# Mutations in a minibinder against a VRR-NUC domain protein

The target is a VRR-NUC domain-containing protein from Actinomycetes.

Target sequence: MTEEQFRRHVRKIAALRGWTLAYHTHNSQRSDAGWPDEVYGHPKTRRTIFAEFKSNTGRLRPEQRDWLRHLAACGFETALWRPKDLDLIVTVLAPNGPRAQLPEHF

Starting binder sequence: KKKLKIIFNPGDDYILIEKDPKTEEEAKEIAKKFVEEKYGKKYADTLKLTEELLISSDSEISESELIILILTFEYKDKDGNIQELDVFAEKIIN

Predicted starting complex, target first:
Amino acid sequence: MTEEQFRRHVRKIAALRGWTLAYHTHNSQRSDAGWPDEVYGHPKTRRTIFAEFKSNTGRLRPEQRDWLRHLAACGFETALWRPKDLDLIVTVLAPNGPRAQLPEHF
Amino acid sequence: KKKLKIIFNPGDDYILIEKDPKTEEEAKEIAKKFVEEKYGKKYADTLKLTEELLISSDSEISESELIILILTFEYKDKDGNIQELDVFAEKIIN
């Protein structure tokens, strides 16, 4: 599964679960390096998730890691999602699901 | 405690059914009937399946297994544009 296919599937799941705000950065020339791929908003539960998408083998760049760490330190739900995580992602995106979290030792 | 949903076009209402579509043809029939009722047979007849995704979730937080089936269809609208329709089935298995 390509990163683009994976991201598209997660957006569909998010929409089903009431995540009505989704923003994807299309023009990297106007964004700081490493800014997360997508931001999801769920108004009813007042949740916001910053998510980086990778293929199962895609490498996370240092600036992407830095952005995710700092956003998590600011108290935002943050995630690094790969196709192998789909089961967890479905659980996180449930209205009363657990918070999105970065991998252990991130 | 089975809970099934069918979702088509973002922003549209859900149709709740009690049983998952078990085959591509069952899902296609559901999607065709919905498009026919909403837009007419002409548009329903252009429907074709383009993508299938099956997801199961066995979370340590939930004692129930969640299964999501997403079937993506395309159809032509009255202006000749390709539109997308998703059929979602959701089942909770204890």

Better and worse binding on this page are labels computed from predicted structures, and neither the structures nor the binding was measured.

## Loop residue 9 and the strand faces

The first mutant carried N9D, in a loop, and I70L, on strand 4. It was a better predicted binder than the starting design, by a plain margin, and became the reference. The starting design had no pose reliable enough to read, so the earlier roles of Asn9 and Ile70 are unknown. In the mutant, the binder's Asp9 just reached the target's Leu16, while Leu70 lay against the target's His9 and Lys12. Isoleucine and leucine are both hydrophobic and similar in size, so the contacts do not show why the ranking rose or which mutation mattered.

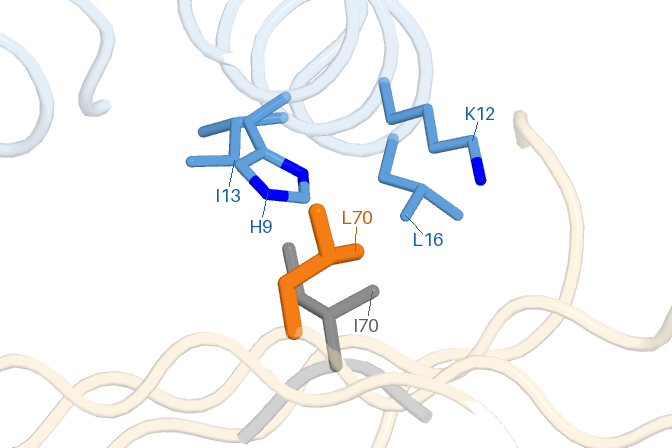
Close-up of I70L with target residues His9, Lys12, Ile13 and Leu16; the old side chain is gray, the new one orange and the target blue. Dashes in these pictures mark polar contacts in a single prediction; the text counts only contacts that most of the models share.

The mutant with L70Y, D86N and F88W ranked far lower than the reference, which was kept. In the reference, Leu70 touched the target's His9 and Lys12. On strand 5, Asp86 formed a salt bridge with the target's Lys12, and Phe88 sat against Ile13, Leu16 and Arg17. The mutant gave no trustworthy pose, so its new contacts cannot be described. Asparagine is uncharged, so losing the attraction between Asp86 and Lys12 probably contributed, though the three mutations were not separated.

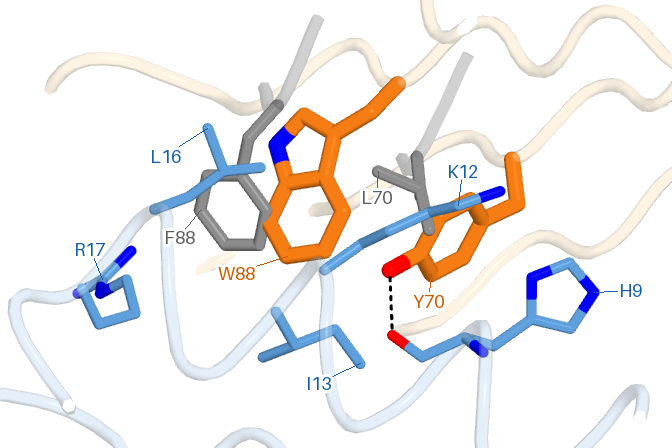
Close-up of F88W and L70Y with target residues His9, Lys12, Ile13, Leu16 and Arg17.

I55W, L66R, L70Q and F88D were combined in another mutant of the same reference. The predicted effect was strongly negative, and none of the four was carried forward. Ile55, on strand 3, had touched the target's Leu86 and Asp87, and Leu66, on strand 4, had also met Asp87. Leu70 and Phe88 had the hydrophobic contacts described above. No dependable pose came out for the mutant. Aspartate and glutamine are poor substitutes for hydrophobic side chains, which may explain part of the drop.

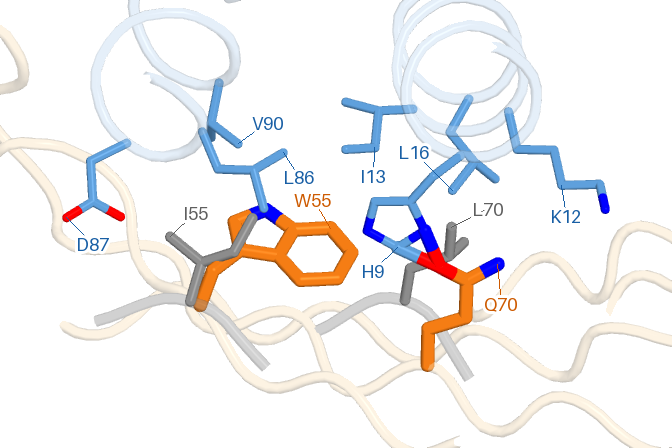
Close-up of I55W and L70Q with target residues His9, Lys12, Ile13, Leu16, Leu86, Asp87 and Val90.

A mutant with L53H, I55H, L66H and I68W was a much poorer predicted binder, and the reference stayed in place. Leu53, on strand 3, had rested against the target's His9 and Leu86, and Ile68, on strand 4, against Val90. Ile55 and Leu66 had both touched Asp87, with Ile55 also reaching Leu86. These contacts could not be traced in the mutant, whose placement was uncertain. Three hydrophobic residues became the more polar histidine, a likely cost on this surface, but the share of I68W is unknown.

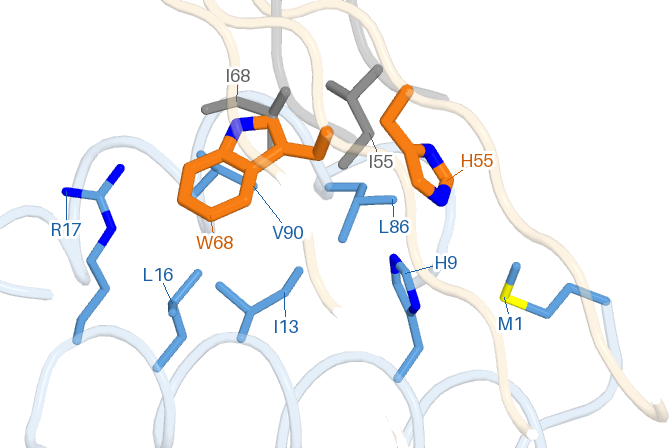
Close-up of I55H and I68W with target residues Met1, His9, Ile13, Leu16, Arg17, Leu86 and Val90.

## Acidic and polar positions facing the basic helix

E51R, E84Q, F88E and E90I were then tested together. The combination was predicted to be very harmful, so all four were dropped. Three binder glutamates had formed salt bridges with the target: Glu51 on strand 3 with Arg8, and on strand 5 Glu84 with Lys12 and Glu90 with Arg17. Glu51 also touched His9, and Phe88 kept its hydrophobic contacts. The mutant had no pose firm enough to interpret. Losing three acids that faced basic residues probably hurt, with E51R even placing a positive charge where one had been balanced.

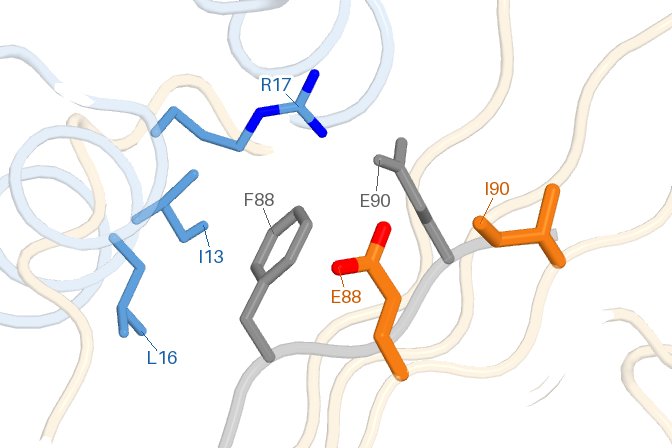
Close-up of F88E and E90I, with the mutant laid onto the earlier design's pose and target residues Ile13, Leu16 and Arg17.

The mutant with P10K, S57H and F88I fell far below the reference, which remained unchanged. Pro10, in a loop, had touched the target's Ala15, and Ser57, on strand 3, had made only slight contact with Asp87. Phe88 had been set against Ile13, Leu16 and Arg17. The mutant's own contacts were too uncertain to list. F88I keeps a hydrophobic side chain and S57H replaced a residue with little contact, so the size of the loss is not explained by what is visible.

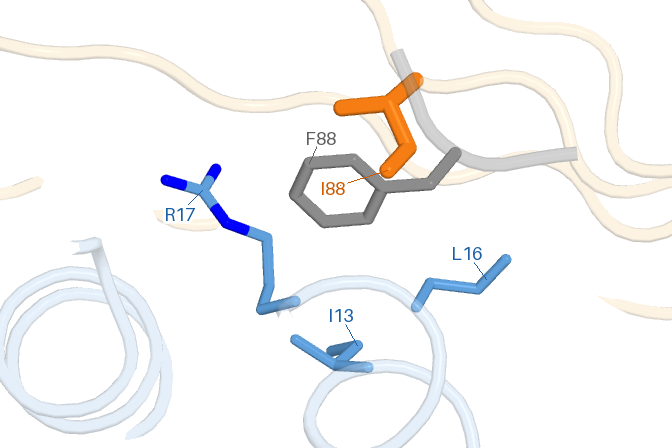
Close-up of F88I, with the mutant laid onto the earlier design's pose and target residues Ile13, Leu16 and Arg17.

P10Y and T72E made up a mutant that ranked plainly lower, and neither was kept. Pro10 had its contact with the target's Ala15, while Thr72, on strand 4, had formed a hydrogen bond to the target's Lys12. No reliable pose showed what Tyr10 or Glu72 did instead. Glutamate could in principle pair with a lysine, so charge gives no ready explanation. Tyrosine is much larger than proline and may have been hard to accommodate near Ala15.

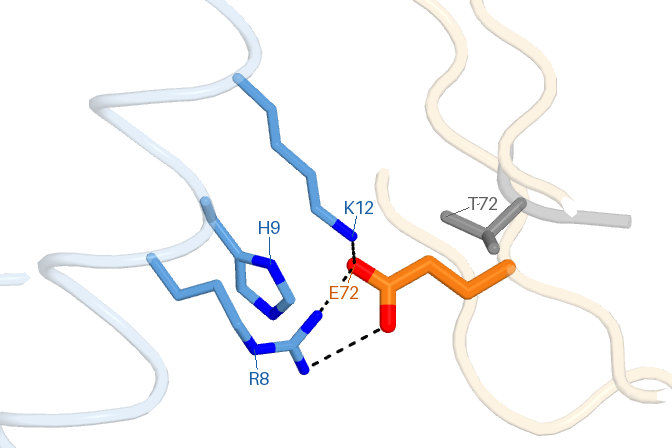
Close-up of T72E with target residues Arg8, His9 and Lys12.

With E51T and S57H together, the mutant was a far poorer predicted binder, and the reference was retained. Glu51 had held a salt bridge with the target's Arg8 and touched His9, whereas Ser57 had only skimmed Asp87. Contacts for Thr51 and His57 could not be read with confidence. Threonine has no charge to offer Arg8, which may have mattered in this version of the binder, but S57H changed at the same time.

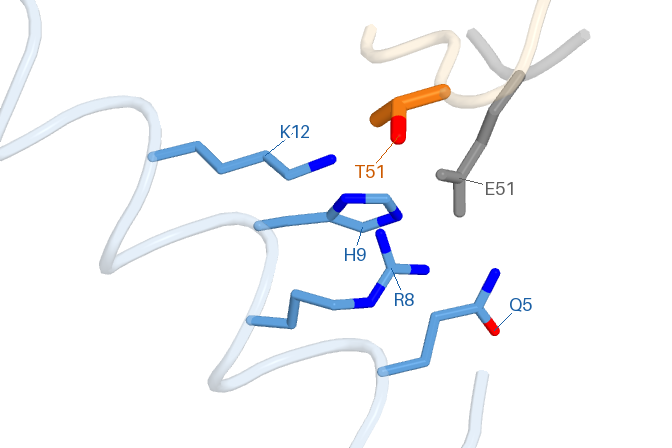
Close-up of E51T, with the mutant laid onto the earlier design's pose and target residues Gln5, Arg8, His9 and Lys12.

D9E, E51N, L66K and F88I went into one mutant. Its predicted effect was negative, though less so than for the worst mutants above, and the reference did not change. Asp9 had only grazed the target's Leu16, Glu51 had paired with Arg8, Leu66 had touched Asp87, and Phe88 had its contacts with Ile13, Leu16 and Arg17. The new side chains had no clear placement. D9E preserves the charge, so it is not an obvious culprit. L66K swaps a hydrophobic residue for a charged one, a possible source of loss.

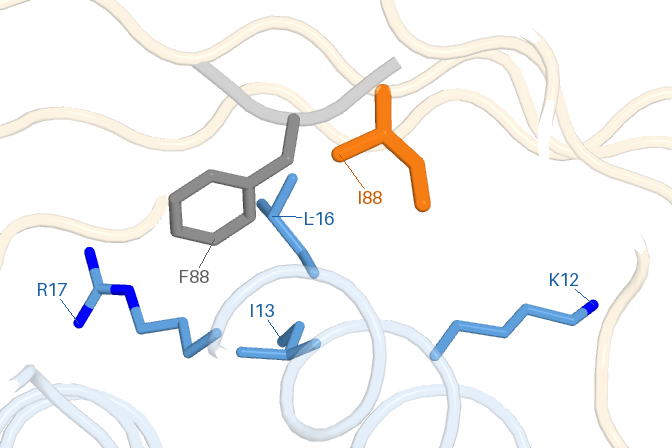
Close-up of F88I with target residues Lys12, Ile13, Leu16 and Arg17.

The pair I68M and D86H ranked far below the reference and was abandoned. Ile68 had touched the target's Val90, and Asp86 had both touched Lys12 and formed a salt bridge with it. The mutant's pose was again too uncertain to compare. Methionine is still hydrophobic, while histidine lacks aspartate's negative charge. The loss of that charge beside Lys12 is therefore the likelier problem, but the pair was not split.

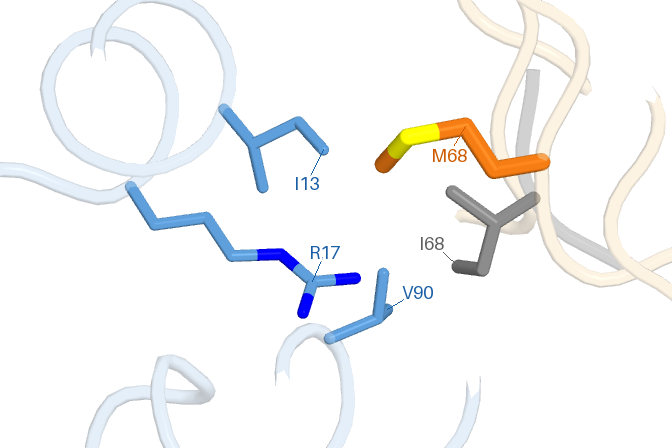
Close-up of I68M with target residues Ile13, Arg17 and Val90.

T72D and E84D were introduced together, and the mutant was a plainly poorer predicted binder than the reference, which stood. Thr72 had formed a hydrogen bond to the target's Lys12, and Glu84 a salt bridge with the same lysine. What replaced them could not be modelled with confidence. Both new residues are acidic, so a lack of negative charge cannot be the reason. Aspartate is shorter than glutamate, and Asp84 may have reached Lys12 less well.

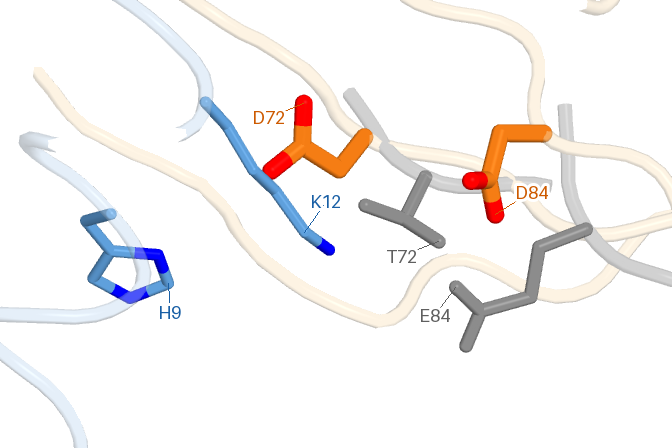
Close-up of T72D and E84D, with the mutant laid onto the earlier design's pose and target residues His9 and Lys12.

## Residues 57, 62 and 64 near the second contact helix

The mutant with K5T, S57H, S62T and S64E ranked plainly higher and became the new reference, carrying all four mutations forward. Residue 5, on strand 1, had no lasting target contact before or after. Ser57 had barely met the target's Asp87, but His57 formed side-chain hydrogen bonds to Asp87, including its backbone, and also touched Val90 and Thr91. Thr62, in a loop, gained contact with Thr91 and Ala94, and Glu64, on strand 4, gained a salt bridge with Arg17.

The binder also settled differently. Ile6 now touched the target's Leu16, Phe8 touched Ala15 and Glu51 touched Gln5, while Asp12 lost a salt bridge with Lys44, and Ile55 and Leu66 lost contact with Asp87. The opposite charges of Glu64 and Arg17 probably helped. S57H had been part of two lower-ranked mutants, so its value seems to depend on its company.

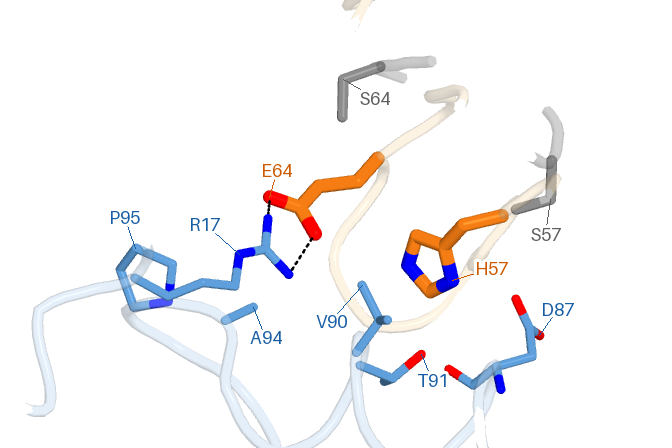
Close-up of S57H and S64E, with the old binder laid onto the new pose and target residues Arg17, Asp87, Val90, Thr91, Ala94 and Pro95.

## Residues 11, 51 and 88

G11D, E51T and F88I were added to this reference. The result was a far better predicted binder, and all three mutations were kept in the new reference. Residue 11, in a loop, had no steady target contact either way. Glu51 had formed a hydrogen bond to the target's Gln5 and a salt bridge with Arg8; Thr51 instead touched Met1 and Gln5. Phe88 had met Leu16, whereas Ile88 lay against His9 and Lys12.

Elsewhere, Ile7 gained contact with the target's Leu16, Leu53 with Pro83 and Ile55 with Asp87. Ile6, Phe8 and Leu53 gave up contacts with Leu16, Ala15 and His9, respectively. E51T and F88I had each appeared in lower-ranked mutants of the earlier reference, so neither is helpful in every setting. The contacts do not account for so large a gain or assign it to one mutation.

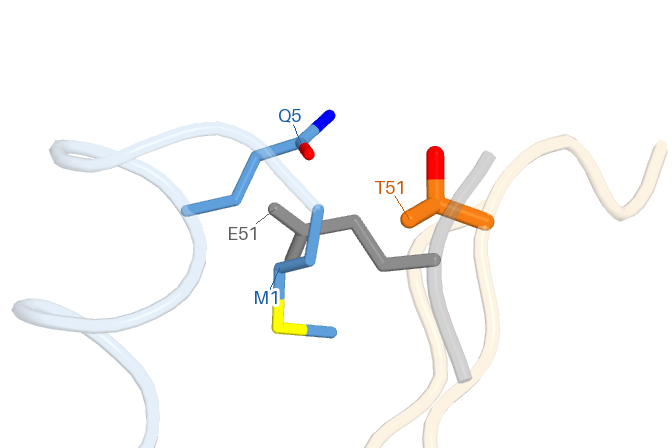
Close-up of E51T, with the old binder laid onto the new pose and target residues Met1 and Gln5.

## Strand 2 and the edges of the sheet

D12I, K76I and D86S together were predicted to be very harmful, and the reference was kept. On strand 2, Asp12 had just reached the target's Lys12, and Ile12 just reached Arg11. Residue 76, on strand 4, touched nothing lasting in either version. Asp86 had formed a salt bridge with Arg8 and met His9; Ser86 formed a hydrogen bond to Lys12 instead. The binder moved, and Thr51 lost Met1 and Gln5 while Leu53 exchanged Pro83 for His9. Ile68 and Leu70 gained contacts with Leu16 and Lys12. Serine cannot replace aspartate's charge, a probable part of the loss.

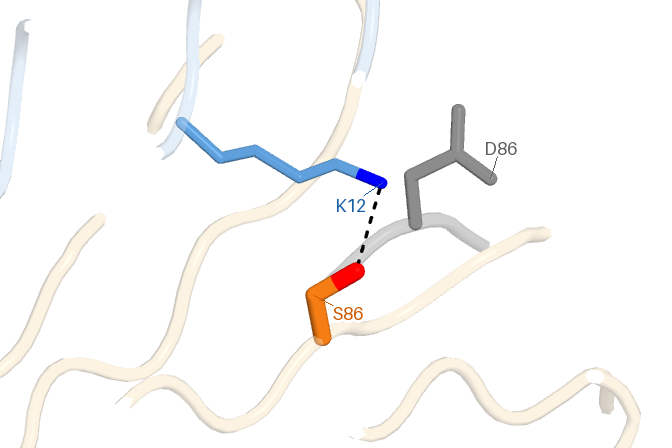
Close-up of D86S, with the old binder laid onto the new pose and target residue Lys12.

A mutant with I7L, D9G, L66R and E84L ranked far lower, so none of these mutations was adopted. Ile7, on strand 1, had touched the target's Leu16. Asp9 had formed a salt bridge with Lys12, and Glu84 had paired with Arg8 and formed a hydrogen bond to Gln5. Leu66 had lightly met Arg17 and Val90. The mutant's pose was not dependable. Removing two acids that faced basic residues probably hurt, although I7L and L66R cannot be excluded as causes.

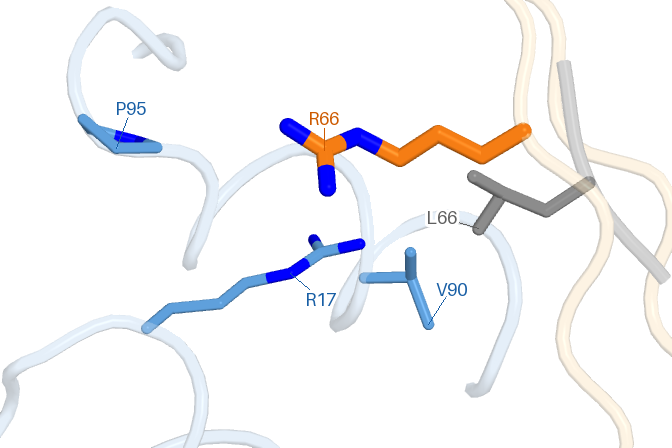
Close-up of L66R with target residues Arg17, Val90 and Pro95.

D12I was next paired with D58N, on strand 3. This was a much poorer predicted binder, and the reference remained. Asp12 had lightly touched the target's Lys12, while Ile12 lay against Arg8. Residue 58 kept the same slight contact with Asp87. Leu53 gained His9, Ile55 gained Val90 and Asp86 gained a salt bridge with Lys12, but Ile7 lost Leu16 and Thr51 lost Met1 and Gln5. Taking a negative charge away from this basic surface may have been costly, which points towards D12I without isolating it.

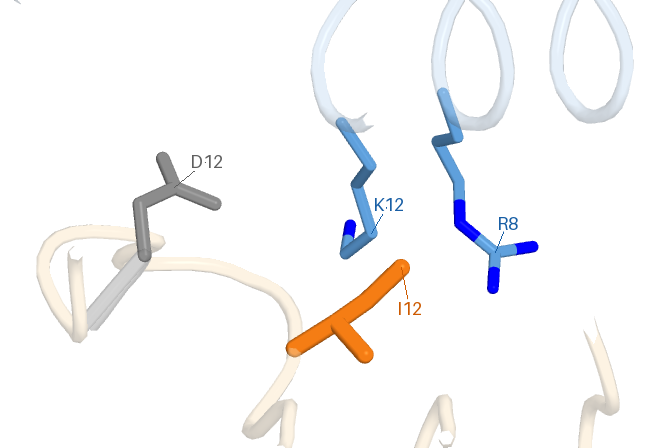
Close-up of D12I, with the old binder laid onto the new pose and target residues Arg8 and Lys12.

The mutant joining I6V, on strand 1, to D12I ranked far below the reference and was set aside. Residue 6 had no steady target contact before or after. Ile12 again replaced a light touch on the target's Lys12 with contact against Arg8. In the shifted pose, Ile7 lost Leu16, and Thr51 no longer lay against Met1 and Gln5, though it formed a hydrogen bond to Gln5. Leu53 gained His9, and Ser59 a hydrogen bond to Thr91. The lost charge at residue 12 is again a plausible cause, not a proven one.

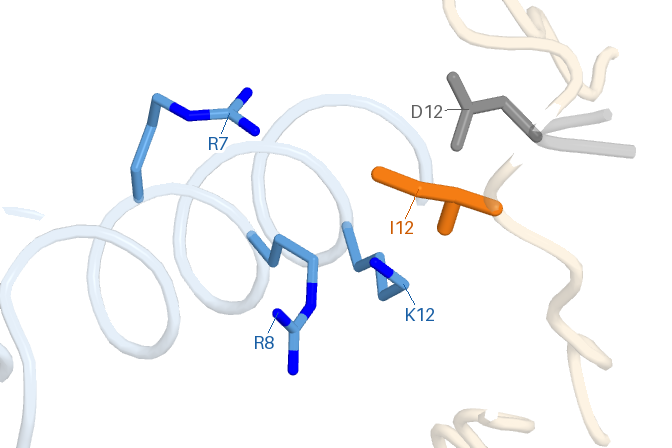
Close-up of D12I, with the old binder laid onto the new pose and target residues Arg7, Arg8 and Lys12.

T5E, D12E, T51S and D86S were combined in one mutant. It ranked plainly lower, and the reference held. Residue 5 still had no lasting contact. Glu12 gained a salt bridge with the target's Lys12, but Ser51 lost Met1 and Gln5, and Ser86 touched Lys12 in place of Asp86's salt bridge with Arg8. Asp9 and Asp11 gained salt bridges with Arg11 and Arg7, and Ile15 met Lys12. Contacts from Ile7 to Leu16, Leu53 to Pro83 and Ile55 to Asp87 disappeared. The added salt bridges evidently did not offset the other changes, among which the lost charge at residue 86 may have counted.

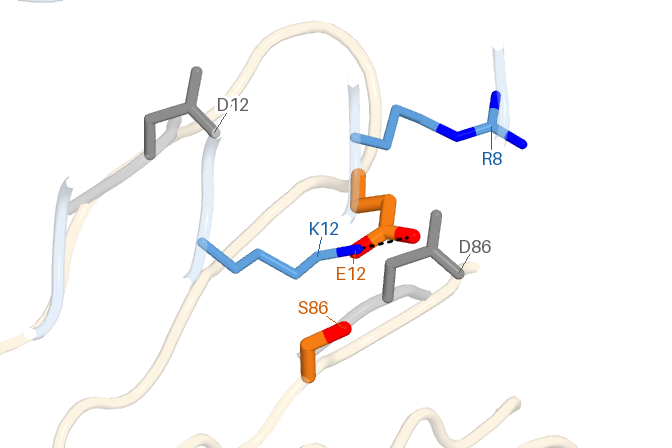
Close-up of D86S and D12E, with the old binder laid onto the new pose and target residues Arg8 and Lys12.

## The final complex

The overall best was the mutant that added G11D, E51T and F88I to the second reference. It ranked far higher than the starting design, and its interface was modelled with confidence.

Final binder sequence: KKKLTIIFDPDDDYILIEKDPKTEEEAKEIAKKFVEEKYGKKYADTLKLTTELLISHDSEITEEELIILLLTFEYKDKDGNIQELDVIAEKIIN

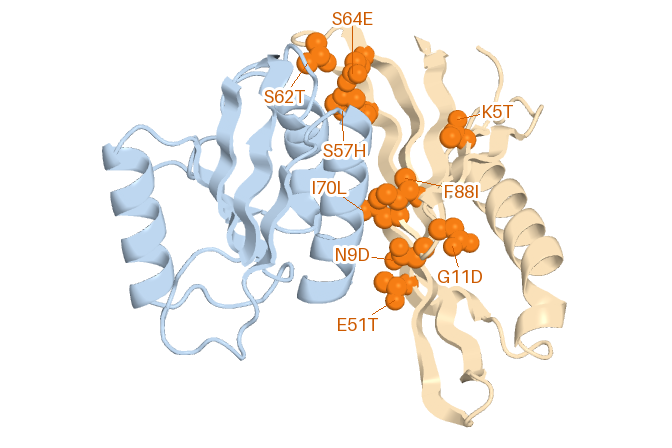
The whole final complex, with the target pale blue, the binder pale orange and the side chains that differ from the start shown as orange spheres.

## What this target wants from a binder

The predictions favored a hydrophobic strand face with acids around it. Ile7, Leu53, Ile55, Ile68 and Leu70 carried the hydrophobic part, meeting target residues that included Met1, Phe6, Leu16, Pro83, Leu86 and Val90. Polar replacements at 53, 55 and 70 appeared only in lower-ranked mutants, as did tryptophan at 55 and 68. Leu66 made little contact in the final design, yet every mutant with a basic residue or histidine there also ranked lower.

The target's Arg8, Lys12 and Arg17 called for negative charge, supplied by Asp9, Glu64, Glu84 and Asp86. Mutants that changed residue 84 or 86 all ranked lower, including the one with the shorter acid at 84. Asp12 is best left alone too: isoleucine there came with large losses each time, and glutamate with a smaller one. These mutations always had company, so the advice is cautious.

Near the target's Asp87 and Thr91, the predictions favored His57, able to form hydrogen bonds, with Thr62 beside it. At residues 51 and 88, threonine and isoleucine suited the final background but not the earlier one. Charged residues at 88 are best avoided, and a mutation that fails in one background may merit another test after the binder's pose has changed.